Client: This site mixes exposed aromatic and aliphatic side chains with charged loops, so a binder has to cover greasy surface while satisfying polar groups right beside it. How does a minibinder manage both? The target is ankyrin repeat domain-containing protein 46-like, from Octopus.

Target sequence: MKWLLGVLHLEYSVFLQDMDIKKIKEKIESGDIEGAKSMIESRSDRINLRDSNGKTYLMAASAEGNIVLINLLIDAGADLDKRDTRGRTAFYHAVFG

Starting 94-residue binder: SEAREALKEARDEAAEELAEEFPSLSPNLIRDAAEILAALRGLPFETEDGEEVRLSDIEEEELDEREEFARSLLAGNPELLKAFEKIFDEAVAQ

The predicted pose of the binder on its target:
């Protein structure tokens, strides 16, 4: 029973992390910019987290051209100087995708 | 190869130009700016998947969109925005 709860907790934590970014994008698409901003600000201590490829949320937003998300991430303290595993910043991703 | 060495030299030259003109920009940002300048001068760049492409292979409407994305990203970094605008104005003038 304990291992089952451990598995459910891990999946729940991963799911919440993915849900947060999807929810933020959904709020932007529906026009709830203040809601999206509030969600981003609640995560400001994790704003510069990097995935296994070294990519930040700012790099992903820049690659997909999500201008509203770019601006909200920058306002929340996203660091333009972070590099992915290939040494590229969000600036590269904004131009080259 | 000779082509890869020539590309490296062109990017290194662009980086030296940009670092001299914009000395407060970080090396990470100078490197990316240099790759953009080289691409606008007609040199190939590498996609995330490792494919070699040229900006001439991309439609003008998409390039205009990418410029807007970059301007939004750079709005809070006035020195980098100045560098980007100089690079892009040079390319349009050609």
């Amino acid at each position: 029973m304990k291992w089952l709860l451990g598995v459910l907790h891990l999946e729940y934590s991963v799911f919440l992390q993915d849900m947060d970014i999807k929810k933020i994008k959904e709020k932007i698409e529906s026009g709830d910019i203040e809601g999206a901003k509030s969600m981003i600000e609640s995560r400001s201590d994790r704003i510069n987290l990097r995935d296994s490829n070294g990519k930040t949320y700012l790099m992903a937003a820049s690659a997909e051209g999500n201008i509203v998300l770019i601006n909200l991430l920058i306002d929340a303290g996203a660091d333009l100087d972070k590099r992915d595993t290939r040494g590229r910043t969000a600036f590269y991703h904004a131009v080259f995708g | 190869s000779e082509a890869r060495e020539a590309l490296k030299e062109a990017r290194d030259e662009a980086a030296e130009e940009l670092a001299e003109e914009f000395p407060s920009l970080s090396p990470n940002l100078i490197r990316d700016a240099a790759e953009i300048l080289a691409a606008l001068r007609g040199l190939p760049f590498e996609t995330e998947d490792g494919e070699e492409v040229r900006l001439s292979d991309i439609e003008e409407e998409e390039l205009d969109e990418r410029e807007e994305f970059a301007r939004s990203l750079l709005a809070g970094n006035p020195e980098l925005l100045k560098a980007f605008e100089k690079i892009f104005d040079e390319a349009v003038a050609q």

Consultant: We can follow edits to the binder, comparing each variant with the parent sequence, meaning the best design so far. Both the structures and the effects on binding are computed, and neither has been tested by experiment.

Client: In helix 3, binder Phe69 rests against the target's Gly65 and Ile67. What does F69Q do?

Consultant: It is computed to be unfavorable, so Phe69 stays. Glutamine hydrogen-bonds to the target backbone at Gly65 and Ala94 but leaves Ile67, and binder Arg66 rearranges its hydrogen bonds. The new polar contacts apparently do not repay the lost packing.

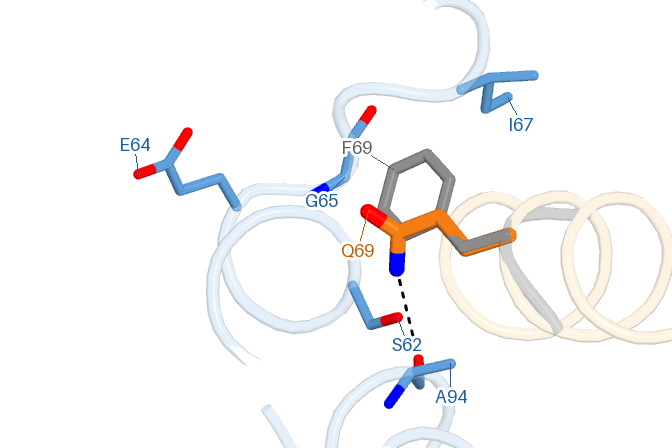
F69Q near target Gly65, Ile67 and Ala94, with the old side chain gray, the new one orange and target residues blue. Only one of the repeated predictions is pictured each time, with dashes for its possible hydrogen bonds; some don't hold up in repeat predictions, and the text doesn't count them.

Client: What about T47N/S72T? Binder Thr47 grazes target Arg86, and binder Ser72 lies against target Ile67.

Consultant: This pair is computed to be favorable and becomes the parent sequence. Asn47 makes a backbone hydrogen bond to target Arg86, while Thr72 reaches both Ile67 and Ile70 on the target. Threonine's extra methyl group plausibly suits those hydrophobic neighbors, though either edit could supply the gain.

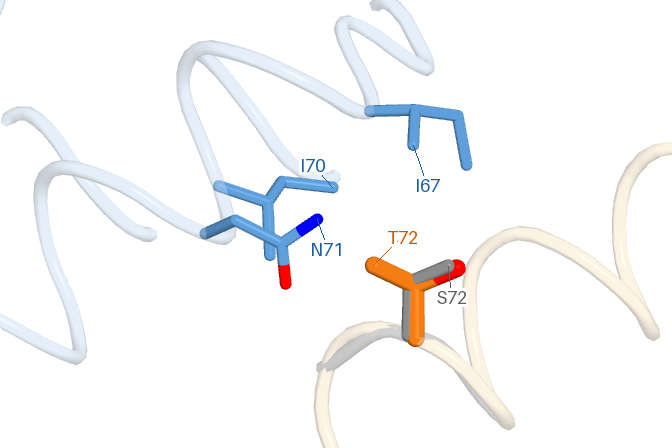
S72T beside target Ile67, Ile70 and Asn71.

Client: Binder Arg66 hydrogen-bonds to the target backbone at Ser62, Ala63, His93 and Ala94. Binder Leu73 nestles among target Leu58, Ile70, Leu80, Ala90 and Phe91. How does R66F/L73F fare?

Consultant: The variant is computed to be strongly unfavorable and is dropped. It has no reliably predicted binding arrangement, so its contacts are unknown. Phenylalanine cannot replace arginine's side-chain hydrogen bonds and may be too bulky at position 73, but the two effects cannot be separated.

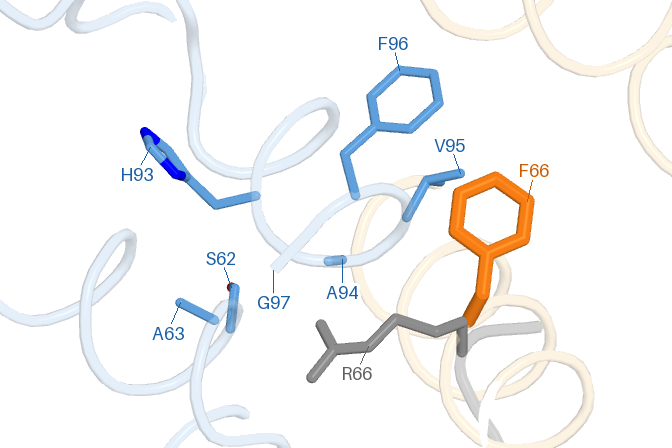
R66F laid onto the earlier design's pose, near target Ser62, Ala63, His93 and Ala94.

Client: Binder Ala33 in helix 2 just brushes target Phe91, and the binder's own Leu80, in helix 4, packs against that ring. What comes of A33L/L80R?

Consultant: Together they are computed to be strongly unfavorable, and neither is kept. Leu33 contacts Phe91, and Arg80 touches target Leu80 and forms a salt bridge with target Asp81. However, binder Leu29 and Asp32 lose their packing against target Thr89. Two larger side chains may crowd this region despite the attractive new contacts.

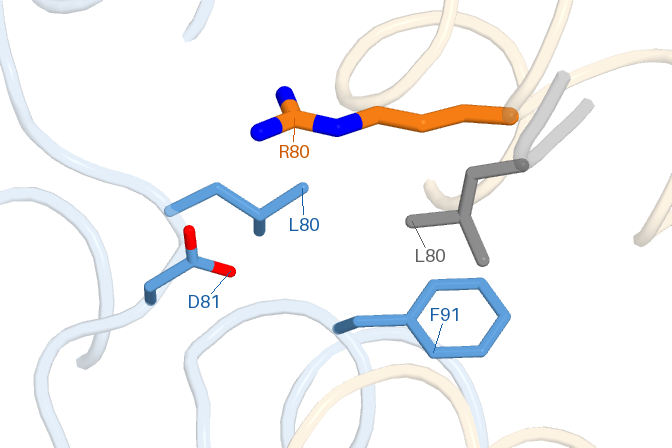
Binder edit L80R with target Leu80, Asp81 and Phe91.

Client: And N77D/L80W? Binder Asn77, in a loop, lightly touches target Leu80, while binder Leu80 again starts against target Phe91.

Consultant: That combination is also computed to be strongly unfavorable, leaving the parent sequence unchanged. Asp77 makes no lasting contact, Trp80 only skims Phe91, and binder Leu73 loses its packing on that ring. The large indole may disturb its neighbors, although the added negative charge could also matter.

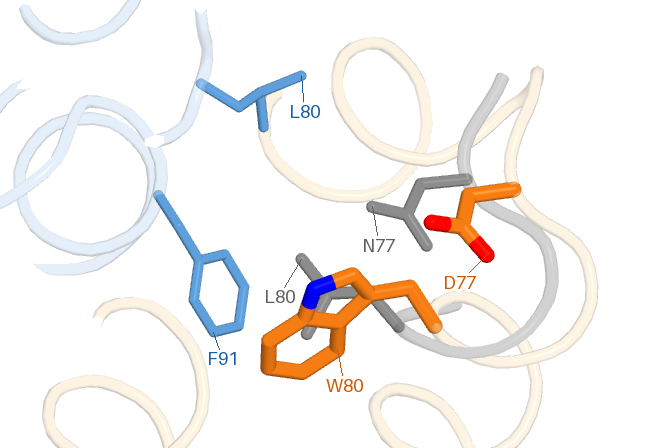
Binder edits N77D/L80W near target Leu80 and Phe91.

Client: Binder Asn47 has its backbone hydrogen bond to target Arg86, and binder Leu73 sits in the target's hydrophobic cluster. What happens with N47E/L73I?

Consultant: The result is computed to be strongly unfavorable, so both edits are discarded. No dependable complex emerges. Isoleucine branches closer to the backbone than leucine and might fit the cluster poorly, but the new glutamate may share responsibility.

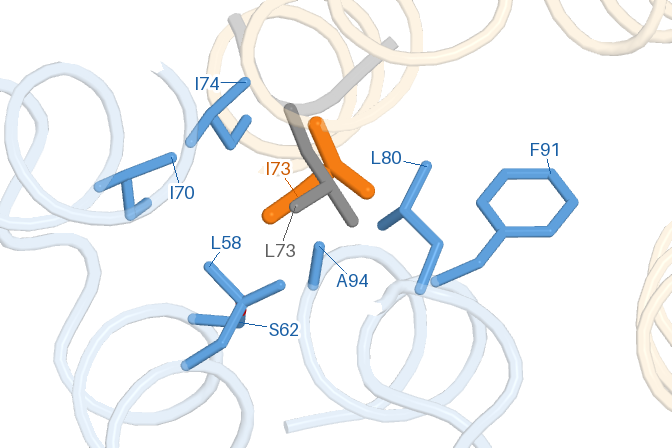
L73I with target Leu58, Ile70, Leu80 and Phe91.

Client: Binder Leu74, in helix 3, also leans on target Phe91. How does L74M compare?

Consultant: On its own, this edit is computed to be strongly unfavorable, and leucine stays. Methionine still touches Phe91, while binder Leu55 loses contact with target Phe96. Those contacts hardly explain so large an effect; perhaps a flexible, unbranched chain supports the local packing less well.

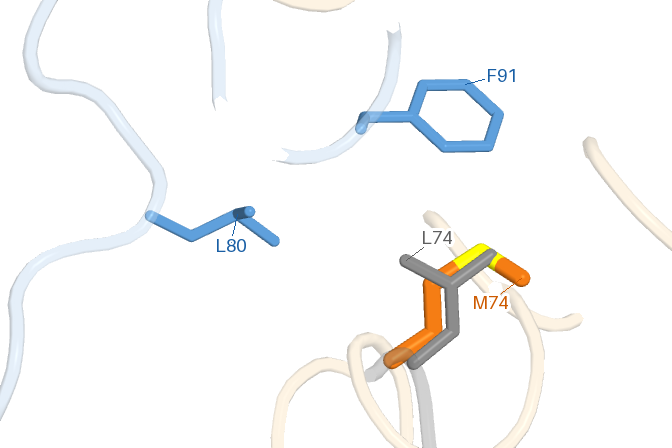
L74M beside target Leu80 and Phe91.

Client: What about E48D/V53R? Binder Glu48, in a loop, has a salt bridge to target Lys55 and a backbone hydrogen bond to target Arg86. Binder Val53, in strand 2, has no persistent target contact.

Consultant: These edits are computed to be favorable, and both carry forward. Asp48 keeps both interactions, though it sits near the like charge of target Asp84, and Arg53 stays off the interface. The contacts do not account for the gain.

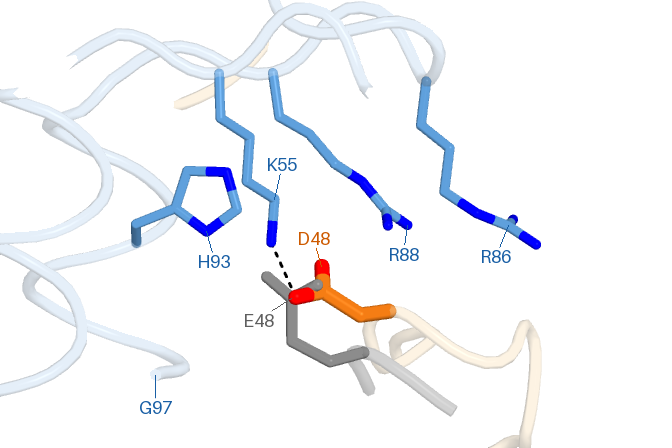
E48D near target Lys55, Arg86 and Arg88.

Client: Binder Leu55 reaches target Phe96 from a loop, while binder Glu67 in helix 3 has no regular partner on the target. What does L55V/E67A give?

Consultant: A new parent sequence, since the pair is computed to be favorable. Val55 still touches Phe96, and Ala67 remains out of contact. Binder Arg66 gains a hydrogen bond to the backbone of target Val95, while binder Glu68 leaves target Ile67. Helix 3 may settle differently, but neither edit can be credited alone.

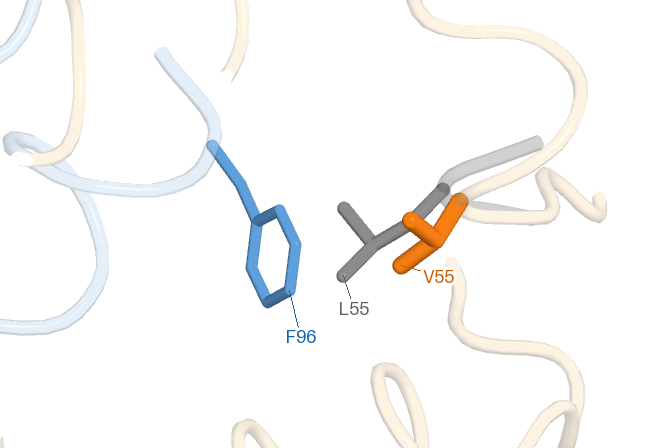
L55V next to target Phe96.

Client: Binder Leu80 still lies against target Phe91. What is the effect of L80A?

Consultant: Alanine here is computed to be favorable and joins the parent sequence. It has no stable target contact itself, but binder Leu29 shifts from target Thr89 onto Phe91. A small residue may give its neighbors room around that ring. This fits the arginine and tryptophan variants too, although each carried another edit.

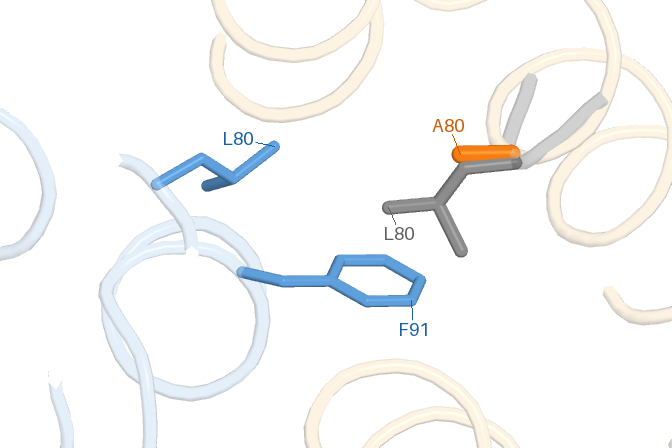
Binder edit L80A with target Leu80 and Phe91.

Client: Binder Arg31 in helix 2 hydrogen-bonds to the backbone of target Gly87, and binder Leu73 holds its place in the hydrophobic cluster. How does R31Q/L73R turn out?

Consultant: It is computed to be strongly unfavorable and is set aside. The binder cannot be placed on the target with confidence. Putting a charge among nonpolar side chains is a likely cost, and losing Arg31 may add to it.

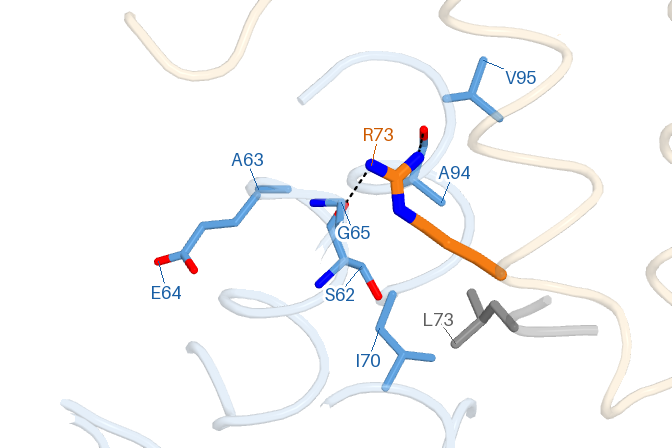
L73R near target Ser62, Ile70, Ala94 and Val95.

Client: Neither binder Glu16 in helix 1 nor binder Lys82 in helix 4 keeps contact with the target. What does E16R/K82E do?

Consultant: The effect is computed to be about neutral, and the parent sequence stands. Neither new side chain engages the target. The opposite reversals also preserve net charge, which may help explain why little changes.

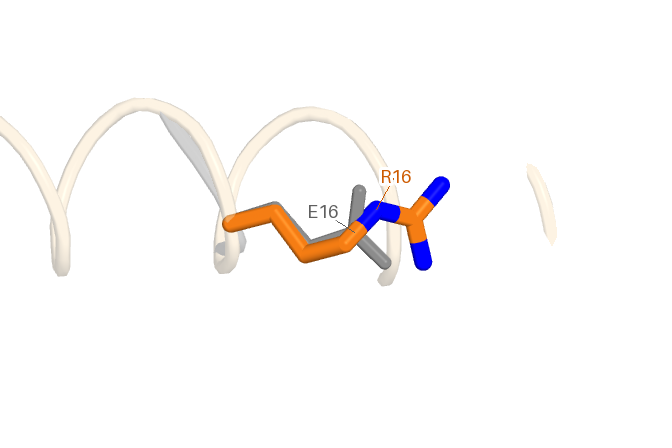
E16R, with no target residue close enough to be drawn.

Client: And I30V/F69S? Binder Ile30 in helix 2 has no consistent target contact, while binder Phe69 covers target Gly65 and Ile67.

Consultant: This variant is computed to be unfavorable and is not kept. Val30 stays off the target, Ser69 makes only glancing contacts, and binder Arg66 loses its hydrogen bonds to target Ser62 and Ala63. Taken with F69Q, this suggests that the ring both covers surface and helps position Arg66, though I30V may contribute.

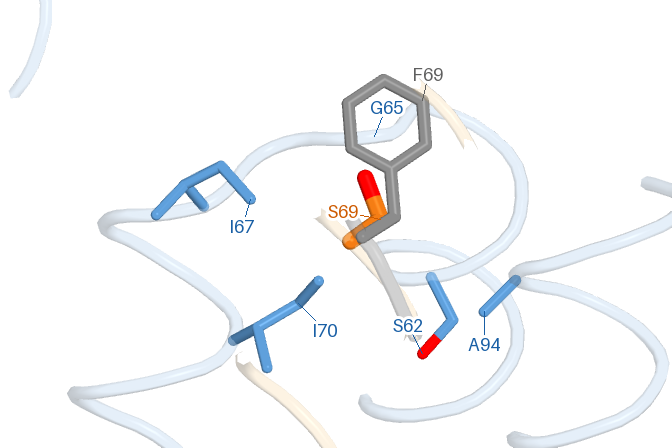
F69S near target Gly65, Ile67, Ile70 and Ala94.

Client: Binder Ala39 in helix 2 touches target Phe96. Binder Glu46 in strand 1 has a salt bridge to target Arg86 and a backbone hydrogen bond to target Tyr92. What about A39G/E46D?

Consultant: Overall it is computed to be roughly neutral, so it is not adopted. Gly39 scarcely reaches Phe96, while Asp46 keeps the old interactions and adds a salt bridge and a backbone hydrogen bond with target Arg88. A polar gain may offset a packing loss, or both may be unimportant.

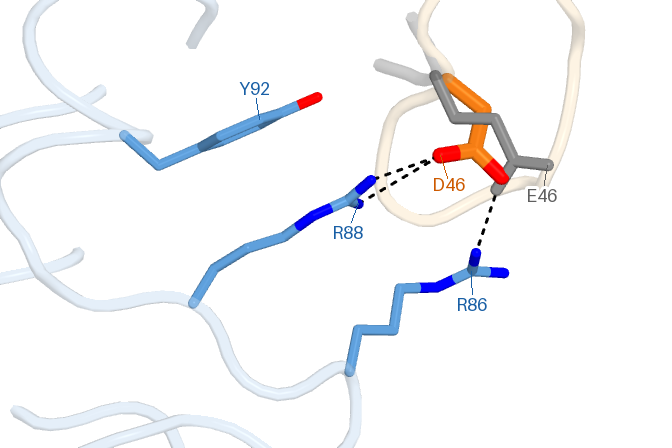
E46D with target Arg86, Arg88 and Tyr92.

Client: Binder Ala38, in helix 2, makes no sustained contact with the target. How does A38V fare?

Consultant: Valine is computed to be essentially neutral, and alanine remains. Val38 does not engage the target either, which probably explains the tolerance. Binder Leu29 regains contact with target Thr89 without evident benefit.

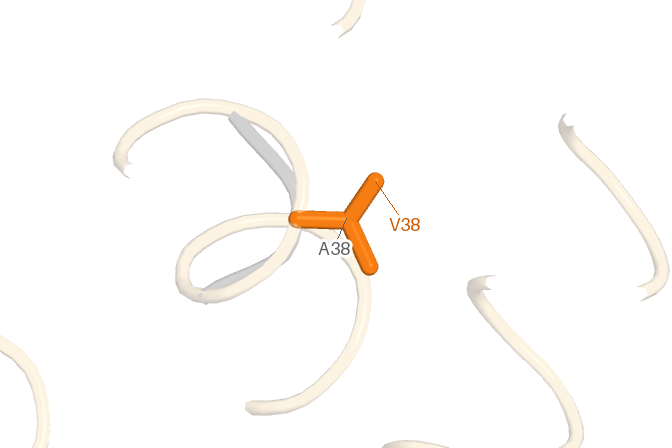
A38V, with no target residue near enough to show.

Client: In helix 2, binder Asn28 packs against and hydrogen-bonds to target Asp81 and Arg83. Binder Glu35 forms a salt bridge with target Arg88 and touches target Tyr92. What follows from N28L/E35V?

Consultant: The pair is computed to be unfavorable, so the parent sequence is retained. Leu28 and Val35 keep the packing but lose those polar interactions, and binder Glu46 loses its salt bridge with target Arg86. This charged loop seems to prefer polar partners, though each edit's share is unknown.

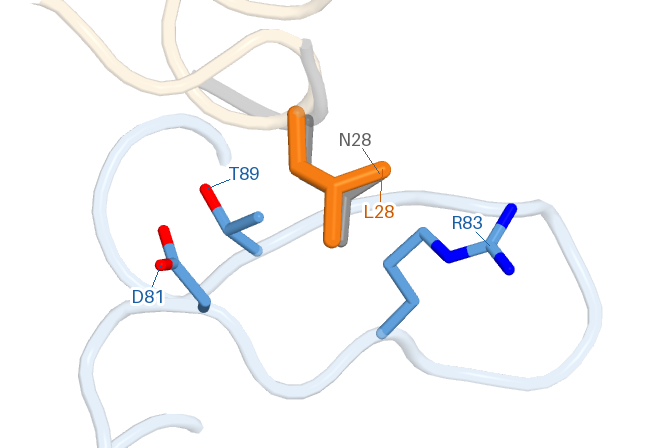
N28L beside target Asp81, Arg83 and Thr89.

Client: Which design is best overall?

Consultant: The one carrying T47N/E48D/V53R/L55V/E67A/S72T/L80A. Its binding is computed to be far more favorable than that of the starting design, and its interface is predicted with confidence.

Final sequence: SEAREALKEARDEAAEELAEEFPSLSPNLIRDAAEILAALRGLPFENDDGEERRVSDIEEEELDERAEFARTLLAGNPEALKAFEKIFDEAVAQ

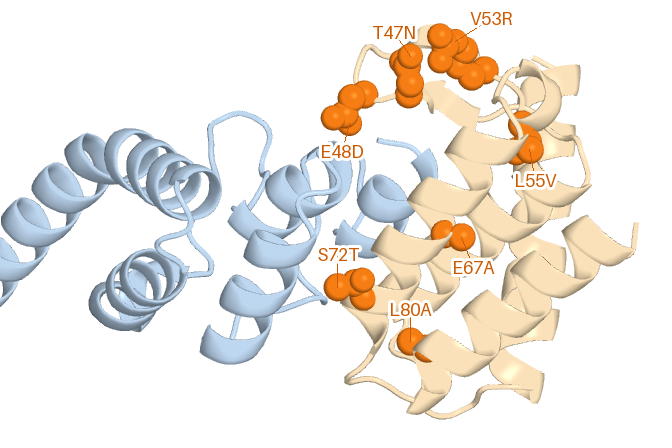
The whole final complex, with the target pale blue, the binder pale orange and side chains that differ from the start as orange spheres.

Client: What does this target want from a binder?

Consultant: The predictions favor closely fitted hydrophobic side chains. Binder Leu73 occupies the cluster around target Leu58, Ile70 and Phe91; every variant replacing it is computed to be strongly unfavorable, though each has a second edit. Binder Leu29, Ile36, Leu74 and Phe84 surround target Phe91, with a small alanine favored at binder position 80. Binder Phe69 and Thr72 cover target Ile67, while binder Ala39, Phe45, Val55 and Ile58 meet target Phe96.

Around that core, they favor complementary polar groups. Binder Arg66 hydrogen-bonds to the target backbone, binder Asn28 to target Asp81 and Arg83, and binder Asp32 to target Thr89. Acidic residues at binder positions 35, 46 and 48 pair with target Arg88, Arg86 and Lys55, respectively.

The predictions argue against polar replacements for binder Phe69 and against methionine at binder position 74. Less directly, from paired edits, they discourage bulk at binder position 80 and nonpolar residues at 28 and 35. An added hydrogen bond or salt bridge is no assurance of better predicted binding when the surrounding packing is disturbed.